Designing a nanobody against ArsR1

The target is ArsR1, an ArsR-family transcriptional regulator from Sphingomonadaceae.

Target sequence: MDSSAMVEALAALGQPTRHDIYRLLARAPEGLPAGEIARHLNVAANTLSSHLGILSRAHLVSSRRAGKQVIYQADTAAASSIGTYLNGLASVTP

Starting nanobody, numbered sequentially: EVQLVESGGGLVQAGGSLRLSCVASGINIETTFMAWYRQPPGNERDWVATIWRSFTGYADSVKGRFTVSRDNAKNTLYLQMNSLEPEDTATYYCWDDDNNIWGQGTLVTVSS

Predicted complex (target, then binder):
Amino acid sequence: MDSSAMVEALAALGQPTRHDIYRLLARAPEGLPAGEIARHLNVAANTLSSHLGILSRAHLVSSRRAGKQVIYQADTAAASSIGTYLNGLASVTP
Amino acid sequence: EVQLVESGGGLVQAGGSLRLSCVASGINIETTFMAWYRQPPGNERDWVATIWRSFTGYADSVKGRFTVSRDNAKNTLYLQMNSLEPEDTATYYCWDDDNNIWGQGTLVTVSS
Repeated sequence: MDSSAMVEALAALGQPTRHDIYRLLARAPEGLPAGEIARHLNVAANTLSSHLGILSRAHLVSSRRAGKQVIYQADTAAASSIGTYLNGLASVTP
Repeated sequence: EVQLVESGGGLVQAGGSLRLSCVASGINIETTFMAWYRQPPGNERDWVATIWRSFTGYADSVKGRFTVSRDNAKNTLYLQMNSLEPEDTATYYCWDDDNNIWGQGTLVTVSS
């Protein structure tokens, strides 16, 4: 993940509701439909849809069809990449 | 100050059951993003289960066998572990994700 993509991912996670969406999905390995995410977070459907769009464009979540539902999943490899990046910034000793 | 104190670990035969407890202070467990992790001997800590508000989530390796729950009146998190296997042998930790606080851990040993 290059520096520009990393900045976009950090910006996407840097909002409290999007952070909550991501950490919820990271603990739901099979994913969740938008309605369930909205229910657990107590967030209006239109607000959630906007946040999921931002997270998807930043490649932090993905979606798939399961019958009539769209199921969202967290990309946990993205979280690993962010962690590695931040650890690198904190490492000031060779 | 947040403190998490685990208990209930011990030696159990394969196929047995244990219930772990995590007594919390300094937080309201009803609304806190709480989890159980485990660290098998010589390995990294692995996520086991999460409870947050109405949500519960489980790692694939424990789904159907383990149940996370809480008692809000006692401010206590539980992990009910059924059908235990030797591969479940680990130190089990309570984790407060909101405050980045670990408990001290409780050892579970499952003998064959």

All structures and binding effects here are computed, not measured, and could be mistaken.

Is there any predicted binding penalty from Phe33Tyr, Thr50Tyr and Phe55Tyr together? Yes, a large one. In the starting nanobody, Phe33 of CDR1 and Thr50 and Phe55 of CDR2 all lie against the target's Arg27, with Phe33 also reaching Arg23 and Phe55 reaching Leu24, Ala28 and His40. The variant finds no reliable binding pose. Added bulk and hydroxyl groups may crowd this patch, though no single substitution can be blamed. The starting sequence remains the working design.

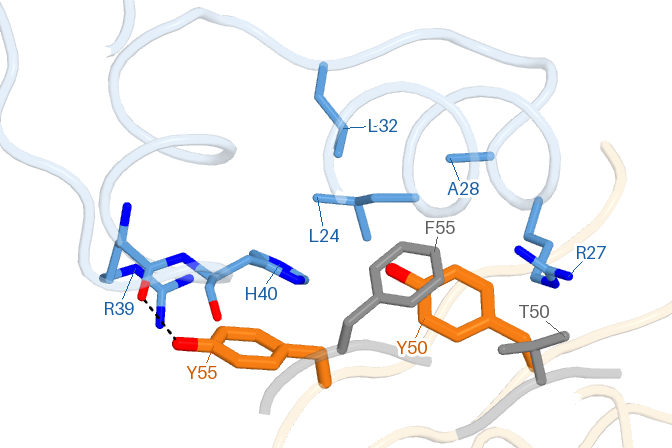
Phe55Tyr and Thr50Tyr near the target's Leu24, Arg27, Ala28 and His40, with old side chains gray, new ones orange and target residues blue. In every panel, a dashed line is a polar contact in that particular model; the description keeps to bonds found in a majority of the models.

Is the Asn28Thr variant expected to bind more tightly than the working design? No, about as tightly. Neither side chain at this CDR1 position keeps in contact with the target, and the substitution is not kept.

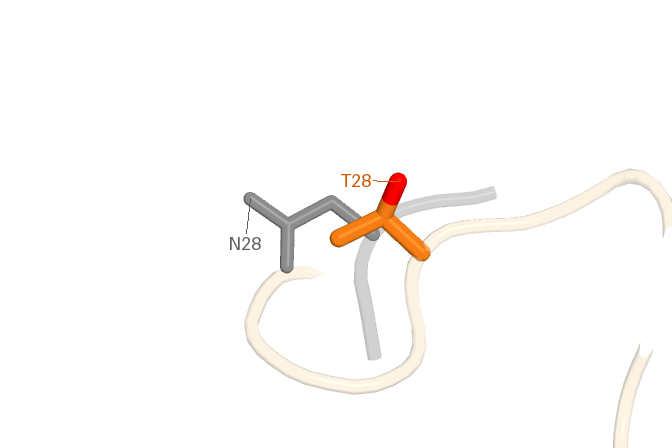
Asn28Thr, with no target residue near enough to draw.

What verdict describes the predicted effect of Thr32Ala with Phe33Leu on binding? Improvement. In CDR1, position 32 makes no lasting contact either way, while Leu33 meets the target's Arg23 and Arg27 as phenylalanine did. Nearby, the binder's Thr50 gains a hydrogen bond to the Arg27 backbone, and its framework Trp47 extends to the target's Ala28 and Glu30. The binder gives up hydrogen bonds from Tyr37 to Arg27 and Ser54 to His40, along with Phe55's contact with Arg27.

The smaller leucine may let the surfaces settle together differently, but its effect cannot be separated from the alanine's. Both enter the working design.

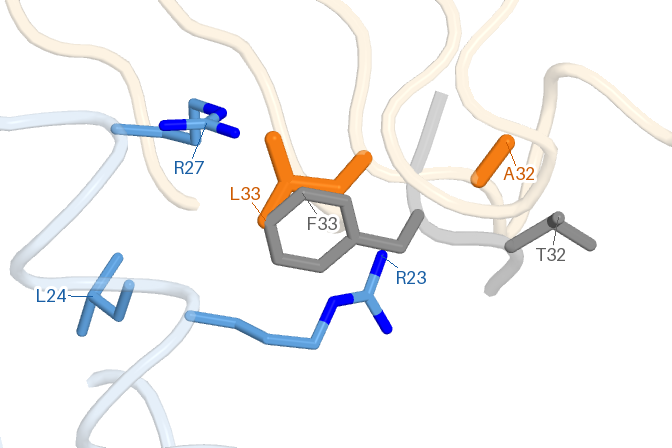
Phe33Leu and Thr32Ala near the target's Arg23, Leu24 and Arg27.

With Leu33Tyr and Phe55Met, is predicted binding stronger or weaker? Much weaker. Leu33 loses its defined place against the target's arginines, as does position 55 among Leu24, Ala28, Leu32 and His40, because the complex has no dependable pose. Tyr33 has now appeared in two such variants, which casts suspicion on it, but trading a flat ring for flexible methionine could also matter. Neither is kept.

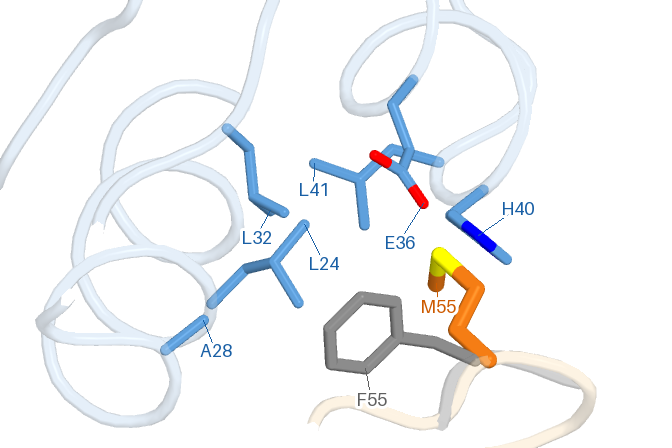
Phe55Met, laid onto the earlier design's pose, near the target's Leu24, Ala28, Leu32 and His40.

What does Ser54Asn do to modelled binding? It weakens it. Serine and asparagine at this CDR2 position both merely graze the target's His40. The binder's Trp52 gains contact with Arg23, while its Phe55 loses Ala28. The larger amide may nudge the loop without finding a partner, although these shifts do not clearly explain the decline. Ser54 stays.

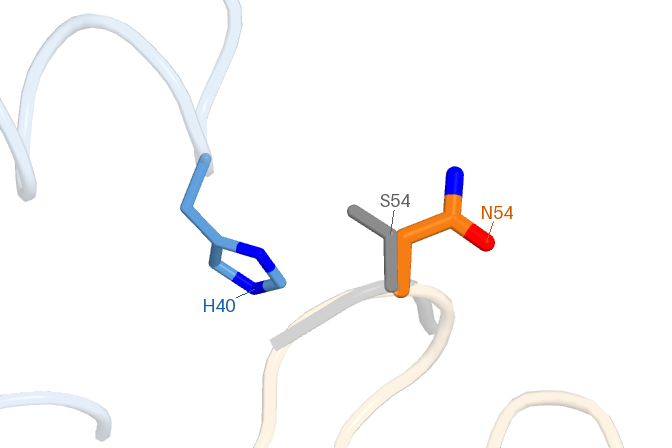
Ser54Asn beside the target's His40.

Does Asn28Thr carry a predicted binding penalty in the current working design? None, and no bonus either. The position still has no stable contact with the target, so asparagine remains.

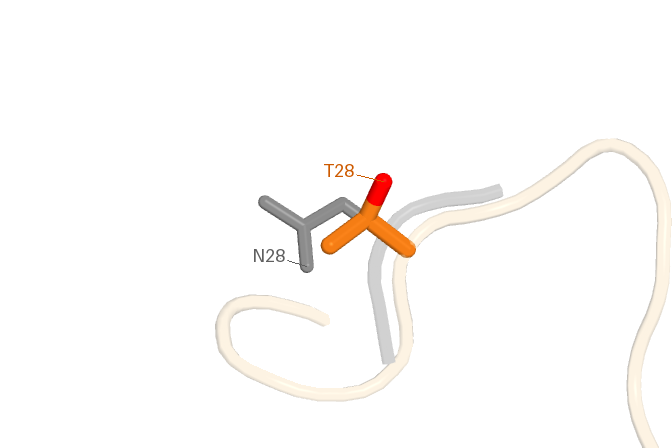
The Asn28Thr substitution, with no target residue in drawing range.

Should the variant with Ser54Ile, Ala59Phe and Asp98Asn bind more tightly in the model? No, far less tightly. Ser54 and Ala59 of CDR2 only brush the target's His40 and Glu30, respectively, whereas Asp98 of CDR3 forms a salt bridge with Arg23. No convincing pose survives the substitutions. Asparagine keeps aspartate's shape but removes its charge, a plausible cost, though the two larger hydrophobic residues might also interfere. All are dropped.

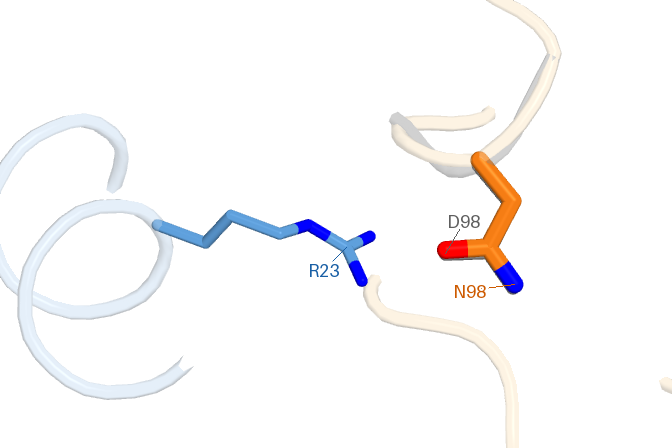
Asp98Asn, laid onto the earlier design's pose, near the target's Arg23.

What is the computed binding consequence of Thr50Leu with Ser54Gly? Decline, and a steep one. The binder's Thr50 rests against the target's Arg27 and hydrogen bonds to its backbone; the variant cannot be placed with confidence. Leucine is larger and has no hydroxyl to offer, while glycine at the lightly engaged position 54 could loosen CDR2. Either may contribute, and the working design is unchanged.

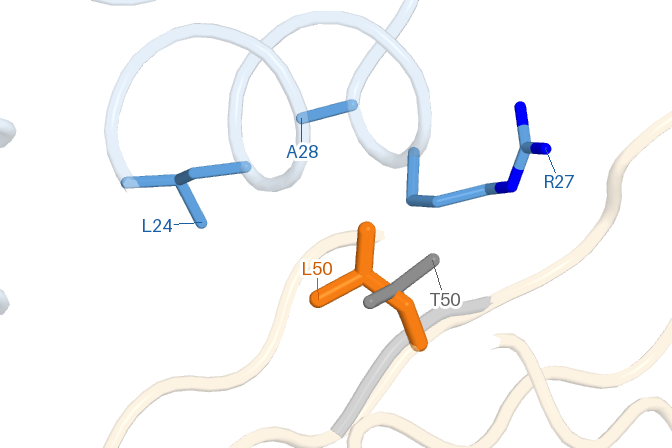
Thr50Leu, laid onto the earlier design's pose, near the target's Leu24, Arg27 and Ala28.

Which word fits predicted binding after Asp97Ser and Asp98Asn, stronger or weaker? Weaker, by a wide margin. In CDR3, Asp97 forms salt bridges with the target's Arg23 and Arg27, and Asp98 with Arg23. Both replacements are neutral, and the pose becomes uncertain. This suggests that polarity alone is not enough opposite these positively charged helix residues. The aspartates stay.

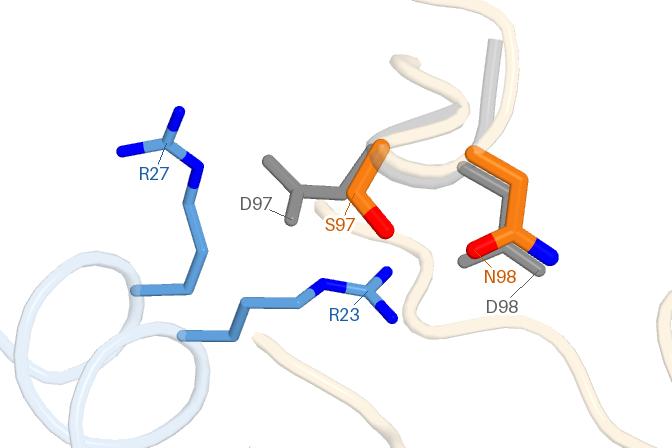
Asp97Ser and Asp98Asn, laid onto the earlier design's pose, near the target's Arg23 and Arg27.

What are Thr50Asn, Phe55Tyr and Asp98Ser together expected to do to binding? They weaken it greatly. They alter the binder's hydrogen-bonding partner for the Arg27 backbone, add a hydroxyl to the ring beside the target's Leu24 and Leu32, and remove a charge facing Arg23. No trustworthy pose emerges. With so much disturbed at once, the cause cannot be singled out, and none is carried forward.

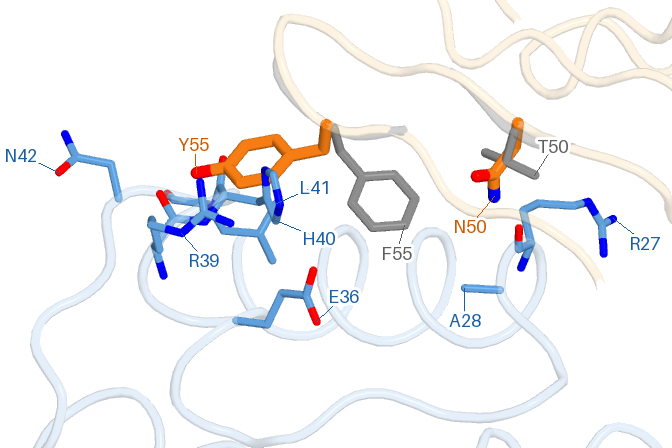
Phe55Tyr and Thr50Asn, laid onto the earlier design's pose, near the target's Arg27, Ala28, His40 and Leu41.

Any predicted binding penalty from Asp97Lys? Yes, a severe one. The binder's salt bridges from position 97 to Arg23 and Arg27 give way to an ill-defined complex. Lysine brings a longer, positive side chain to a positive patch, so repulsion and poor fit are both plausible reasons. Asp97 is retained.

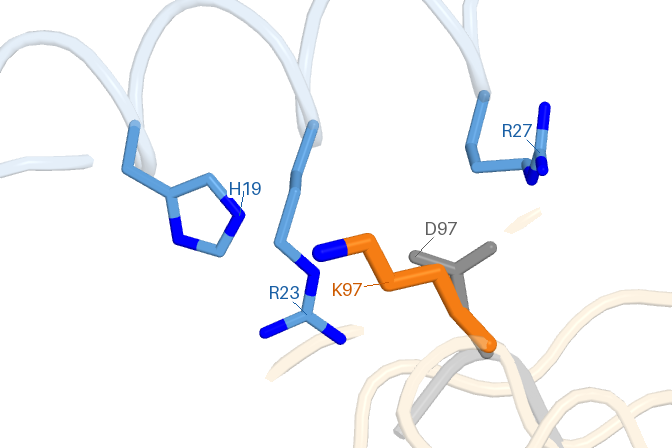
Asp97Lys, laid onto the earlier design's pose, near the target's His19, Arg23 and Arg27.

Is the variant with Asn28Thr, Ser54Asn and Gly57Ile predicted to bind more tightly than the working design? Yes, more tightly. Thr28 and Asn54 hold no steady contact, but Ile57 in CDR2 reaches the target's Ala28, Leu32 and His40, where glycine had no side chain to offer. The binder's Arg53 gains a salt bridge with Asp20, and Trp52 meets Arg23. Its Phe55 lets go of Ala28 and Leu32, and its Asp60 stops resting against the target's Glu30.

Since Asn28Thr alone was neutral and Ser54Asn alone unfavorable, Ile57 is the likeliest source of the gain, presumably by covering a largely hydrophobic patch. It is not tested by itself, however. All three join the working design.

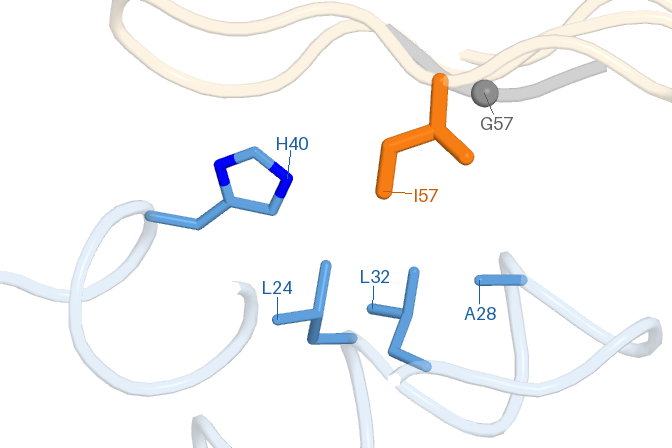
Gly57Ile among the target's Leu24, Ala28, Leu32 and His40.

Which verdict sums up the predicted effect of Asp97Glu on binding? Decline, and a large one. Glutamate preserves the charge that pairs with the target's Arg23 and Arg27, yet the variant has no reliable pose. Its extra methylene may put the carboxylate in the wrong place. Taken with the lysine result, this suggests that position 97 depends on length as well as charge. Aspartate stays.

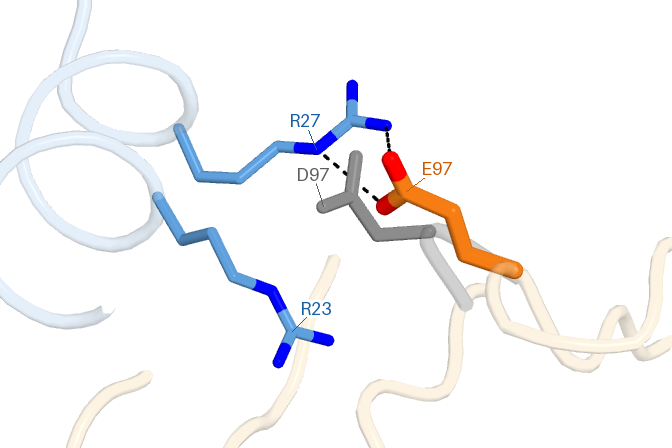
Asp97Glu near the target's Arg23 and Arg27.

Is modelled binding stronger or weaker with Trp52Tyr? Far weaker. The binder's Trp52, in CDR2, lies across Asp20, Arg23 and Leu24 on a target helix, whereas tyrosine makes no sustained contact. Its Phe55 also trades Leu24 for Arg39, and a regained hydrogen bond from Tyr37 to Arg27 does not compensate. The broad indole ring probably covers a surface that the smaller ring cannot. Tryptophan is kept.

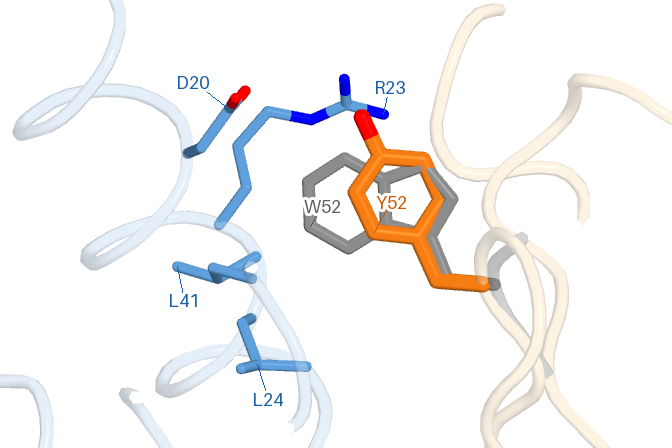
Trp52Tyr near the target's Asp20, Arg23, Leu24 and Leu41.

What do Glu30Ser, Phe55Leu and Thr56Ile in the binder do to predicted binding? Nothing notable; it holds steady. Positions 30 in CDR1 and 56 in CDR2 have no lasting target contact before or after. Leu55 keeps the target's His40 but loses Leu24. The binder's Asp60 returns to the target's Glu30, while the Trp52 contact with Arg23 and the Arg53 salt bridge with Asp20 disappear. Gains and losses may be cancelling, and the set is not adopted.

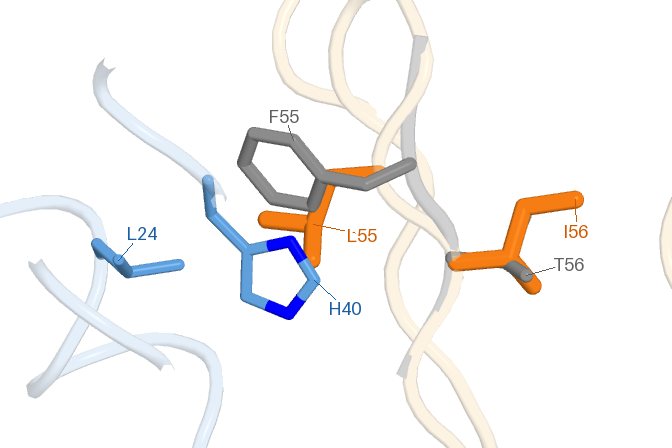
Phe55Leu and Thr56Ile near the target's Leu24 and His40.

Is a binding penalty expected from Leu33Asp, Phe55Leu and Ala59Lys? Yes, a heavy one, and the pose is no longer well defined. Leu55 was tolerated in the previous step, which points toward the other two. Asp33 might seem to suit the target's Arg23 and Arg27, but it removes leucine's nonpolar surface against them. Lys59 puts a long side chain where alanine only skimmed the target's Glu30. Opposite charges nearby evidently do not guarantee a fit, and all three are discarded.

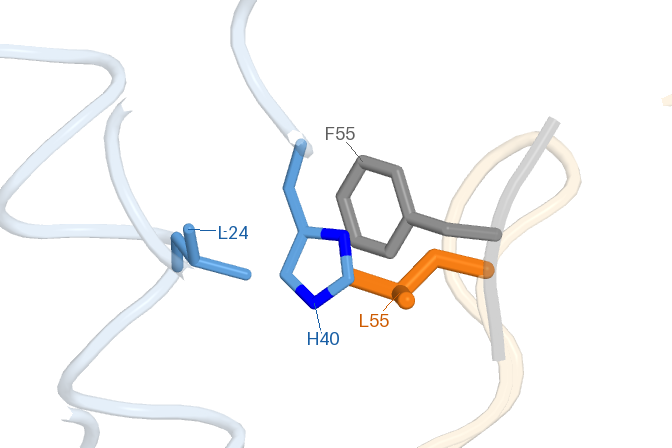
Phe55Leu beside the target's Leu24 and His40.

Does Glu30Ser alone make the binder's predicted grip tighter than the working design's? Yes, tighter. Neither residue at this CDR1 position steadily touches the target, and the only contact change is that the binder's Trp52 loses Arg23, so the contacts do not explain the gain. The result does suggest that Phe55Leu and Thr56Ile together offset a benefit earlier. Ser30 is kept.

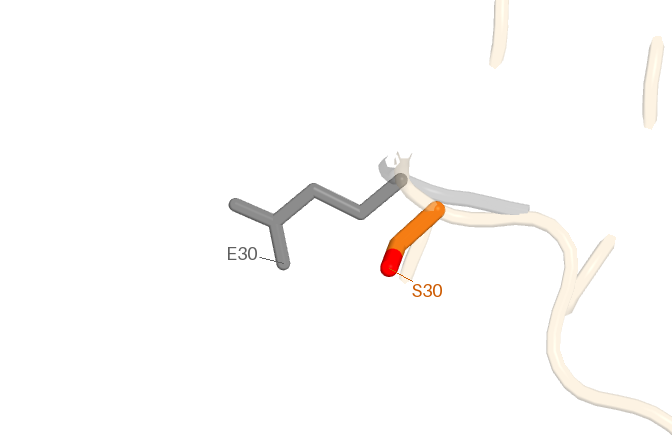
Glu30Ser, with no target residue close enough to show.

This last working design is the best overall, with a confidently modelled interface and far better predicted binding than the start. It carries Asn28Thr, Glu30Ser, Thr32Ala, Phe33Leu, Ser54Asn and Gly57Ile.

Final sequence: EVQLVESGGGLVQAGGSLRLSCVASGITISTALMAWYRQPPGNERDWVATIWRNFTIYADSVKGRFTVSRDNAKNTLYLQMNSLEPEDTATYYCWDDDNNIWGQGTLVTVSS

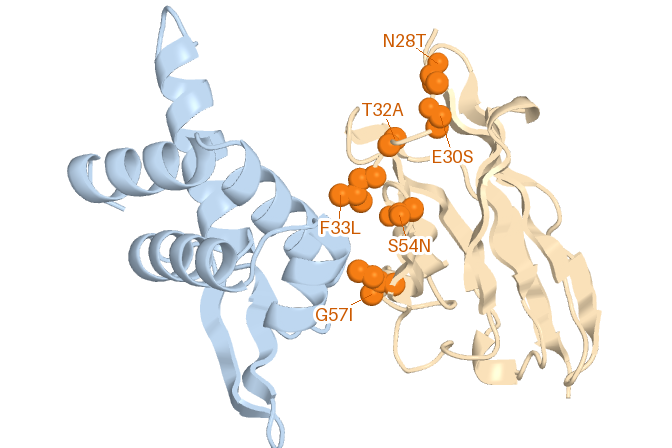
The whole final complex, with the target pale blue, the binder pale orange and side chains that differ from the start as orange spheres.

The predictions favor a binder that surrounds the target's Arg23 and Arg27 with both negative charge and nonpolar surface. Asp97 and Asp98 supply the charge, with the short aspartate specifically preferred at 97. Leu33 lies against both arginines, while Thr50 and Trp47 hydrogen bond to the Arg27 backbone, and Trp47 also covers the target loop from Ala28 to Glu30.

From CDR2, the predictions favor a broad tryptophan at 52 over the target's Asp20, Leu24 and Leu41, with Arg53 pairing with Asp20. They also favor hydrophobic side chains at 55 and 57: phenylalanine against Leu24 and His40, and isoleucine against Ala28, Leu32 and His40. Serine is preferred to glutamate at binder position 30, for reasons the contacts leave open.

The clearest things to avoid, by these predictions, are lengthening or reversing the charge of Asp97, neutralizing both CDR3 aspartates, and replacing Trp52 with tyrosine. Tyrosine at 33 or 55, aspartate at 33, replacements for Thr50 and large residues at 59 also look risky, although each appears only alongside other substitutions.